Mutations in a minibinder against an sce7726 family protein

The target is an sce7726 family protein from Enterobacterales.

Target sequence: MNIKEKMLESAIKALVIKGIFLKENNATDISNNFVIDEFSVANFSRRVDLIHSRNDKIFAYEIKSEFDSLSRLKGQVDEYLTHFDKVTVVAAPRHIDKALLLTPKHVAVWEVAGSKLKIVRRGKILPITDKMKFIRMMTLIELLSLAKKSNIEIKDKKRKIVELSLLSIPTKYLREEAINNLKIRYSKREVNYYDANNYNNYGQSGKAEPRKKILQTRNIDSLIHAIEKL

Starting binder sequence: SLIKEVEELIEKVEKEEGSYSELAKELFNIAIKLLEEKGADKNKIRILNISGLLQQFAYKDSEEIREGMISVLKKIKKVLKE

All structures and effects on binding described here are computed predictions, not laboratory measurements.

Problem: The starting binder receives Ile32Met in helix 2, with Gln55Tyr and Lys60Glu in helix 3. What happens?

Solution: The modelled interaction gets stronger, and this variant becomes the current lead. Met32 keeps the contacts with target Lys18 and Phe21 and adds Ile17. Tyr55 spreads beyond target Ile30 to Asn26 and Ala27, Glu60 settles against target Ile220, and binder Lys25 gains a hydrogen bond to the backbone of target Asn25. Broader packing probably helps, though no single mutation can be credited.

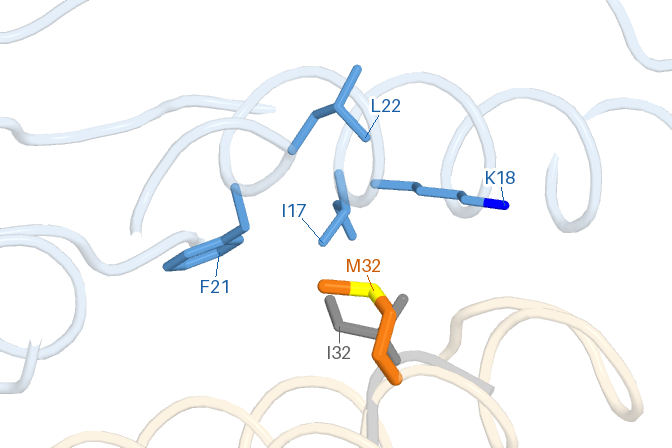
Ile32Met beside target Ile17, Lys18 and Phe21, with the old side chain gray, the new one orange and target residues blue. Here and below, any dashes link polar atoms that lie close in one sampled model; the text goes by what most predictions agree on, which may be fewer bonds.

Problem: How does the current lead respond to Asn43Arg and Phe57Ile, both in helix 3?

Solution: The modelled interface deteriorates sharply, so neither is kept. Asn43 only grazes target Leu230, and Arg43 finds no lasting partner. Ile57 holds on to target Ile220 but loses the ring's contact with Asn219. These small changes do not explain so large a drop.

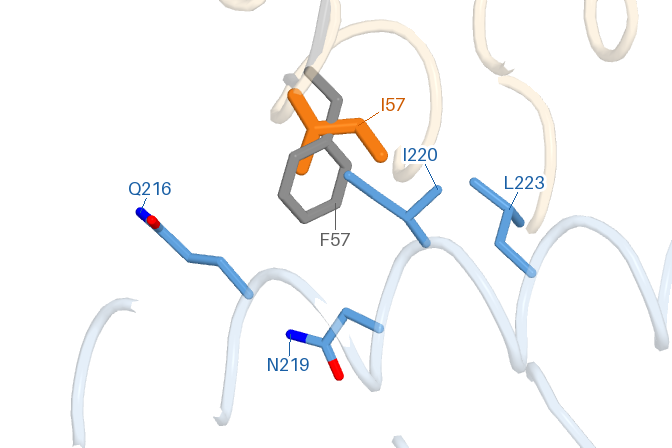
Phe57Ile near target Asn219, Ile220 and Leu223.

Problem: This round pairs Lys42Arg with Glu60Lys, again in helix 3. What follows?

Solution: The modelled interface improves, and both carry forward. Arg42 preserves lysine's salt bridge and hydrogen bond to target Asp37, bonds to it through its own backbone too, and adds packing and a hydrogen bond with target Tyr186. Position 60, back to lysine, still meets target Ile220, while binder Glu64 loses target Ile224. Arginine's broad, donor-rich tip is a plausible source of the gain, but it is not tested alone.

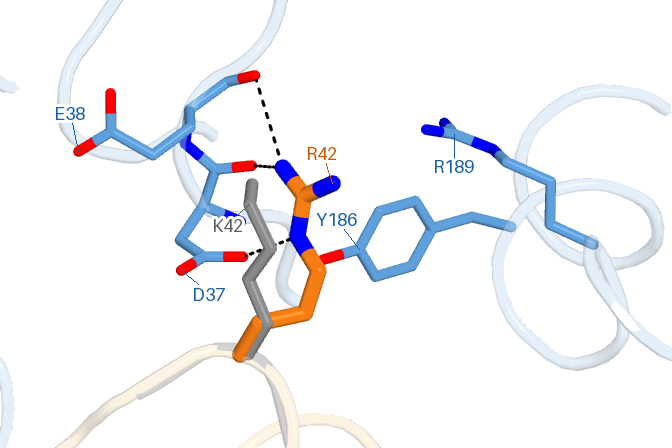
Lys42Arg among target Asp37, Glu38, Tyr186 and Arg189.

Problem: What comes of Met32Glu in helix 2 together with Ile47Tyr and Ile50Phe in helix 3?

Solution: The modelled interaction gets much weaker, and the current lead stands. The variant cannot be placed reliably on the target. In the lead, Met32 lies against target Ile17, Lys18 and Phe21, Ile47 against target Leu230, and Ile50 against target Ala226, Ile227 and Leu230. A charge may be costly on the first, largely nonpolar patch, and the rings may crowd the second.

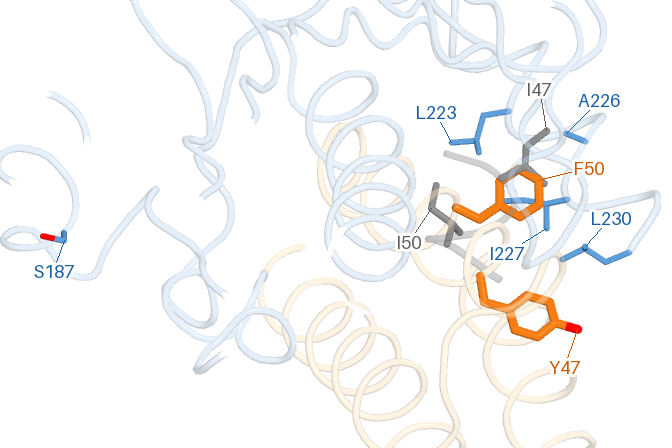
Ile50Phe and Ile47Tyr with target Leu223, Ala226, Ile227 and Leu230.

Problem: Leu35Thr in helix 2 is combined with Leu54Met and Tyr55Met in helix 3. How does the design fare?

Solution: The modelled interface deteriorates badly, and the set is dropped. The binder shifts, with Thr35 meeting target Ala14 instead of Ile17. Met54 retains target Leu223 and Ile227, but Met55 gives up target Asn26, Ala27 and Ile30 and only brushes Phe21. Binder Lys25 also loses its hydrogen bond. Removing the leucine and the ring may leave too little surface to hold this side in place.

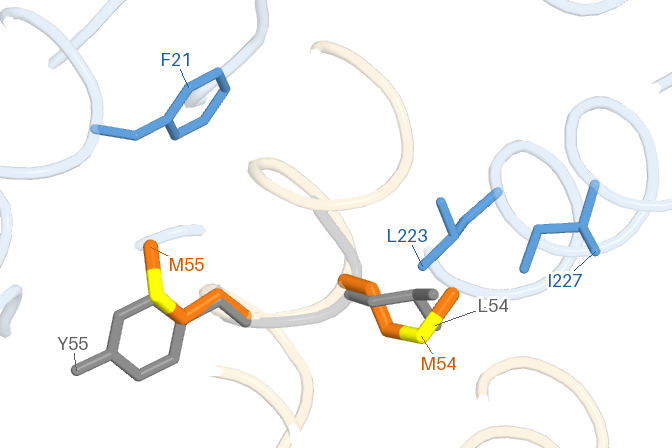
Tyr55Met and Leu54Met near target Phe21, Leu223 and Ile227, with the old binder laid onto the new pose.

Problem: What is the effect of Ala40Asp in a loop, Ile45Ser in helix 3 and Lys75Tyr in helix 4?

Solution: A far weaker modelled interaction results, with no dependable binding position, and none is retained. In the lead, Ala40 forms a backbone-to-backbone hydrogen bond with target Ser10 and nestles against Lys13 and Ala14. Binder Ile45 covers target Ile17, Val35 and Asp37, and Lys75 bonds to the backbone of target Leu230. Aspartate may fit the close loop contact poorly, serine offers little nonpolar surface, and tyrosine may not reproduce lysine's bond.

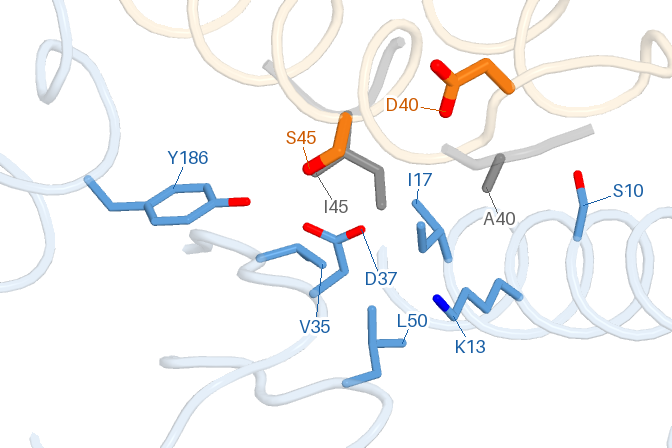
Ile45Ser and Ala40Asp, laid onto the earlier pose, near target Ser10, Lys13, Ile17, Val35 and Asp37.

Problem: Suppose the loop takes Ala40Gln and helix 4 takes Glu64Phe. What changes?

Solution: The modelled interface deteriorates greatly, leaving the current lead in place. No trustworthy arrangement emerges. Glu64 only skims target Ile220 and Ile224, whereas Ala40 sits close against target Ser10, Lys13 and Ala14. Both larger residues tried at 40 accompany large losses, which suggests limited room, although neither is tried alone.

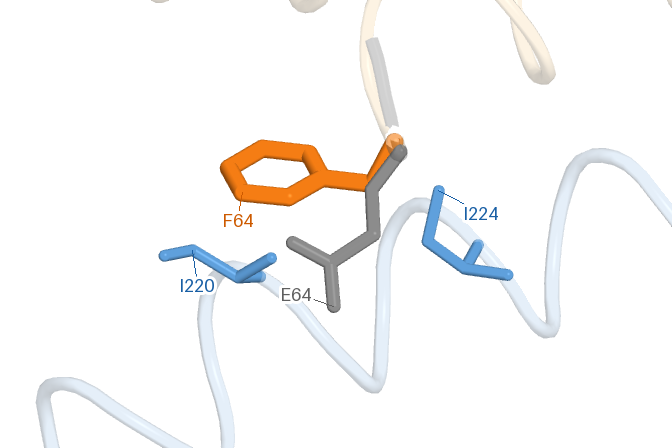
Glu64Phe, laid onto the earlier pose, beside target Ile220 and Ile224.

Problem: What do Leu35Met in helix 2 and Lys75Tyr in helix 4 do together?

Solution: They make the modelled interaction much weaker and are discarded. Met35 still touches target Ile17, but Tyr75 loses the packing and hydrogen bond at target Leu230 and merely grazes Lys213. The binder moves, and its Arg42 loses the salt bridge to target Asp37 and hydrogen bonds to Asp37 and Tyr186. Lys75 may help fix the orientation on which distant contacts depend.

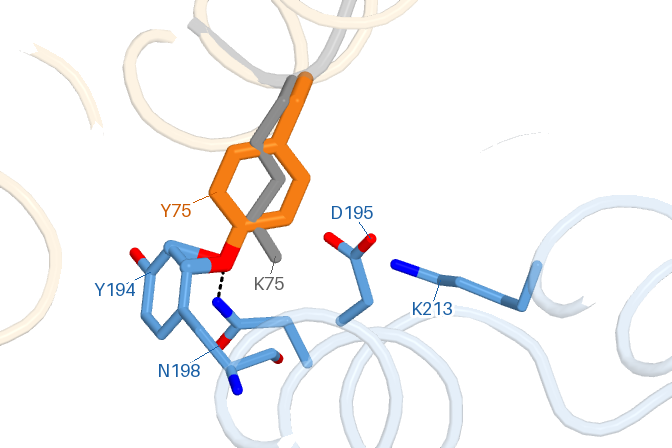
Lys75Tyr near target Tyr194, Asp195, Asn198 and Lys213, with the old binder laid onto the new pose.

Problem: Helix 3 receives Leu53Gln, Tyr55Phe and Phe57Leu. How does this round turn out?

Solution: The modelled interaction gets weaker, so the current lead stays. Gln53 still meets target Leu223, but Leu57 hardly reaches it. Phe55 trades target Asn26, Ala27 and Ile30 for Leu22, hinting that tyrosine's hydroxyl helps position the ring. Binder Met32 also loses target Ile17, Glu36 its packing with target Lys18, and Arg42 its hydrogen bond to target Tyr186.

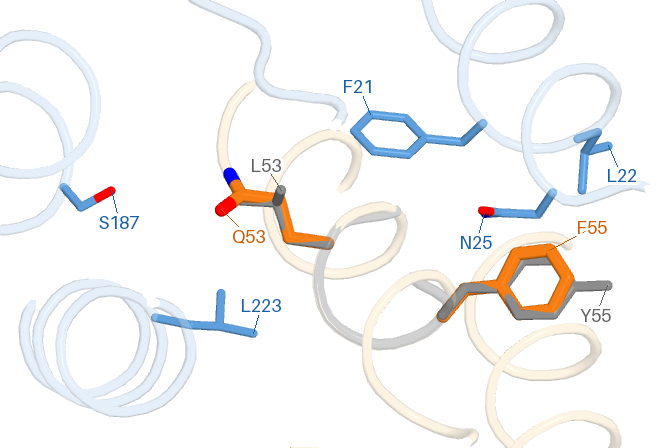
Tyr55Phe and Leu53Gln near target Phe21, Leu22 and Leu223, with the old binder laid onto the new pose.

Problem: What should be expected from Arg42Pro and Lys60Arg in helix 3?

Solution: The modelled interface deteriorates severely, and both are rejected. The variant has no reliable placement. Proline cannot supply arginine's salt bridge to target Asp37 or its hydrogen bond to Tyr186, and it lacks a backbone amide hydrogen. That makes it a likelier cause than the conservative mutation at 60, beside target Ile220.

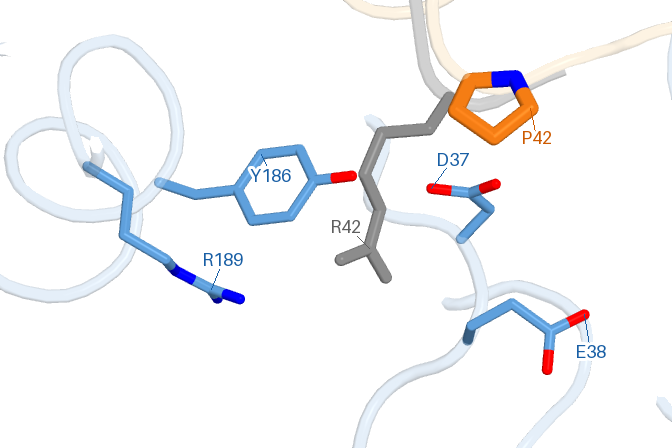
Arg42Pro, laid onto the earlier pose, with target Asp37, Glu38, Tyr186 and Arg189.

Problem: How do Leu53Gln, Gln56Ala and Lys60Gln, all in helix 3, affect the design?

Solution: The modelled interaction becomes far weaker, and the current lead is unchanged. In the lead, these positions touch target Leu223, Ser31 and Ile220, respectively, but the variant's position is too uncertain to assign contacts. Polar glutamine may suit target Leu223 less well than leucine does, and alanine may be too short to reach target Ser31.

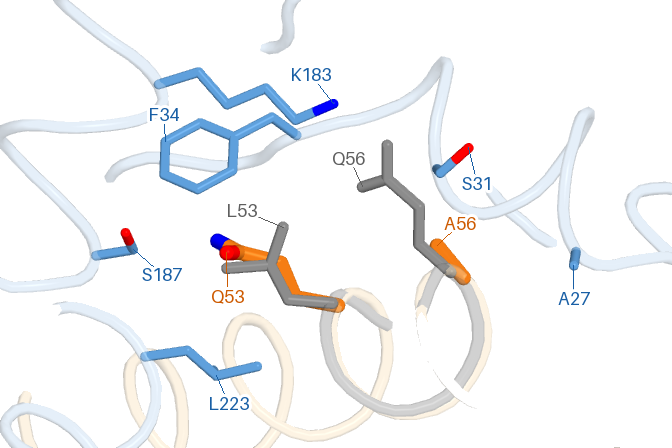
Leu53Gln and Gln56Ala, laid onto the earlier pose, near target Ser31, Phe34 and Leu223.

Problem: Phe28Val in helix 2 comes with Tyr55Ile in helix 3. What is the result?

Solution: The modelled interface deteriorates, and the pair is set aside. Val28 keeps target Ile30 but loses Phe21, while Ile55 keeps target Ala27 and Ile30 and exchanges Asn26 for Ser31. Binder Arg42 loses its hydrogen bond to target Tyr186. New contacts, including a bond from binder Gln56 to the backbone of target Ser31, apparently cannot make up for the missing aromatic rings.

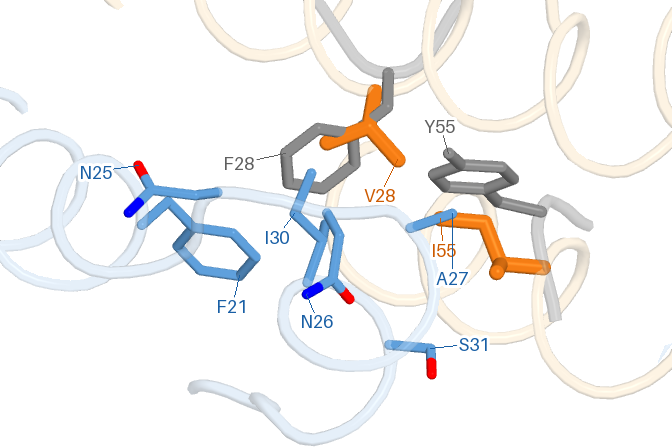
Tyr55Ile and Phe28Val with target Phe21, Asn26, Ala27, Ile30 and Ser31.

Problem: Phe57Ile in helix 3 is now paired with Val79Lys in helix 4. What happens?

Solution: The modelled interaction gets stronger, making this the current lead. Ile57 touches target Ile220 as well as Leu223, a reasonable match for a branched nonpolar side chain. Neither residue at 79 has a steady target partner. Binder Gln56 gains a hydrogen bond to target Ser31, although Met32 loses target Ile17, Leu54 loses target Ile227, and Arg42 loses its bond to target Tyr186. The contacts do not settle which mutation helps, but the earlier loss with Phe57Ile may reflect Asn43Arg or the different surrounding sequence.

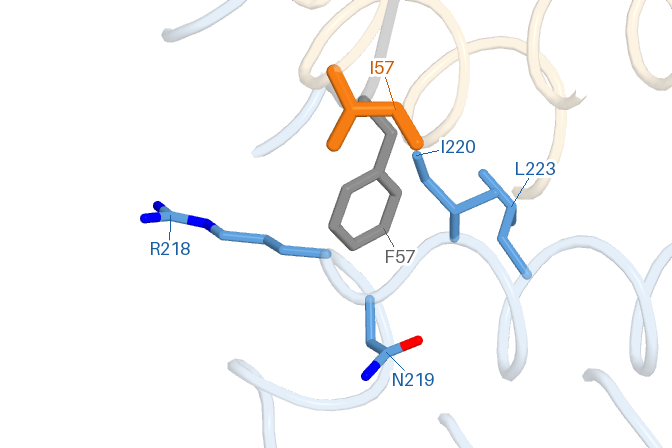
Phe57Ile beside target Arg218, Asn219, Ile220 and Leu223.

Problem: What follows from Tyr55Leu and Ile57His in helix 3?

Solution: The modelled interface deteriorates steeply, and neither carries forward. Leu55 retains target Ala27 and Ile30 but not Asn26. His57 keeps target Ile220 and swaps Leu223 for Asn219. Binder Leu54 regains target Ile227, but Arg46 loses packing with target Tyr186, and Gln56 its bond to target Ser31. Shorter reach at 55 and greater polarity at 57 could both contribute.

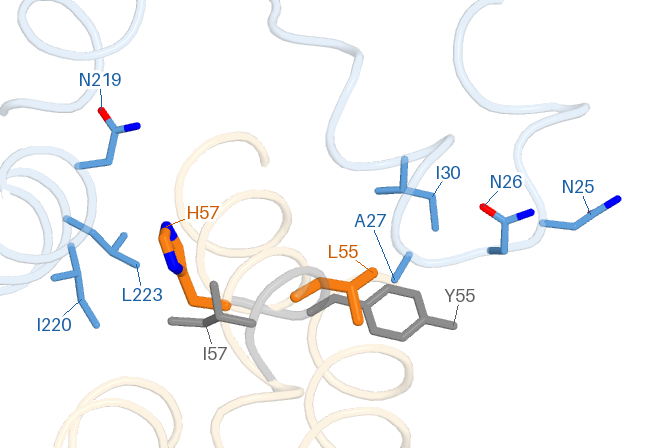
Tyr55Leu and Ile57His with target Asn26, Ala27, Ile30, Asn219, Ile220 and Leu223.

Problem: How does the design fare with Arg46Asn and Leu53Phe in helix 3 and Ser71Gln in helix 4?

Solution: The modelled interaction weakens, and the current lead is kept. Arg46 rests against target Tyr186 and bonds to its backbone, whereas the shorter Asn46 only skims target Ser187 and Leu230. Phe53 still meets target Leu223, and position 71 remains marginal at target Ile227. Binder Lys25 loses its bond to target Asn25, and Tyr55 loses target Asn26 and Ala27. These losses seem to outweigh gains at binder Met32 and Ala40.

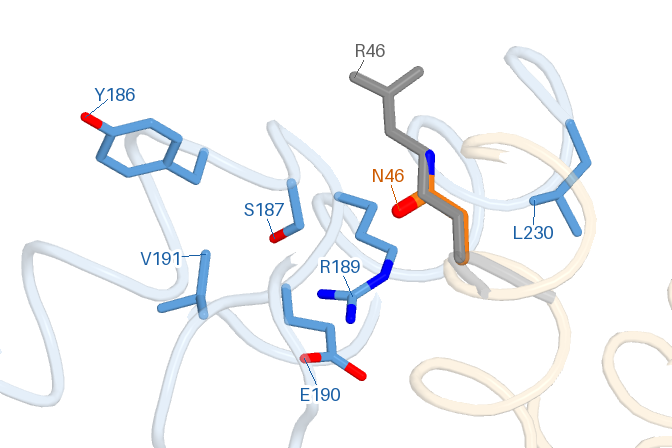
Arg46Asn near target Tyr186, Ser187 and Leu230.

The best design carries Ile32Met, Lys42Arg, Gln55Tyr, Phe57Ile and Val79Lys. Its modelled interaction is much stronger than the starting binder's, and its interface is predicted with confidence.

Final binder sequence: SLIKEVEELIEKVEKEEGSYSELAKELFNIAMKLLEEKGADRNKIRILNISGLLYQIAYKDSEEIREGMISVLKKIKKKLKE

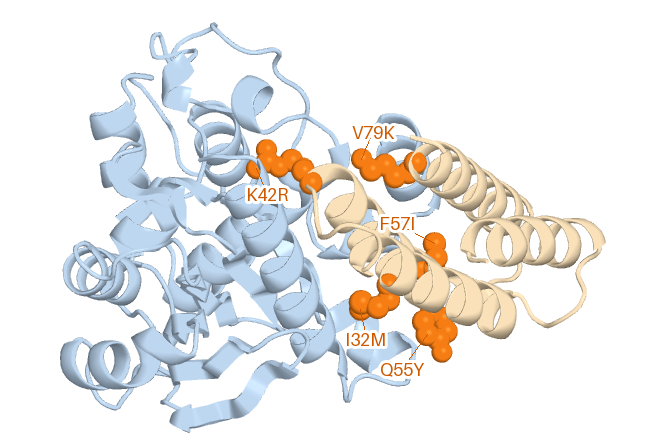
The whole final complex, with the target pale blue, the binder pale orange and side chains that differ from the start as orange spheres.

The predictions favor a binder that covers two largely nonpolar target patches. Binder Phe28, Met32, Leu35, Ile45 and Leu48 supply aromatic and aliphatic surface around target Ile17 and Phe21. Binder Ile47, Ile50, Leu53, Leu54, Ile57 and Val72 line the target stretch from Ile220 to Leu230. Tyrosine appears best at 55, where it alone among the residues tried spans target Asn26, Ala27 and Ile30.

They also favor polar anchors around this packing. Binder Arg42 and Glu36 form salt bridges with target Asp37 and Lys18, respectively, and Gln56 bonds to target Ser31. Binder Lys25, Arg46, Asn49 and Lys75 bond to the target backbone, as does the main chain of the small Ala40.

The changes to avoid appear to be bulk at 40, proline at 42, shortening at 46, rings at 47, 50 or 75, loss of the rings at 28 and 55, and polar or charged residues on the nonpolar patches. Because every round combines mutations, each of these preferences remains an inference.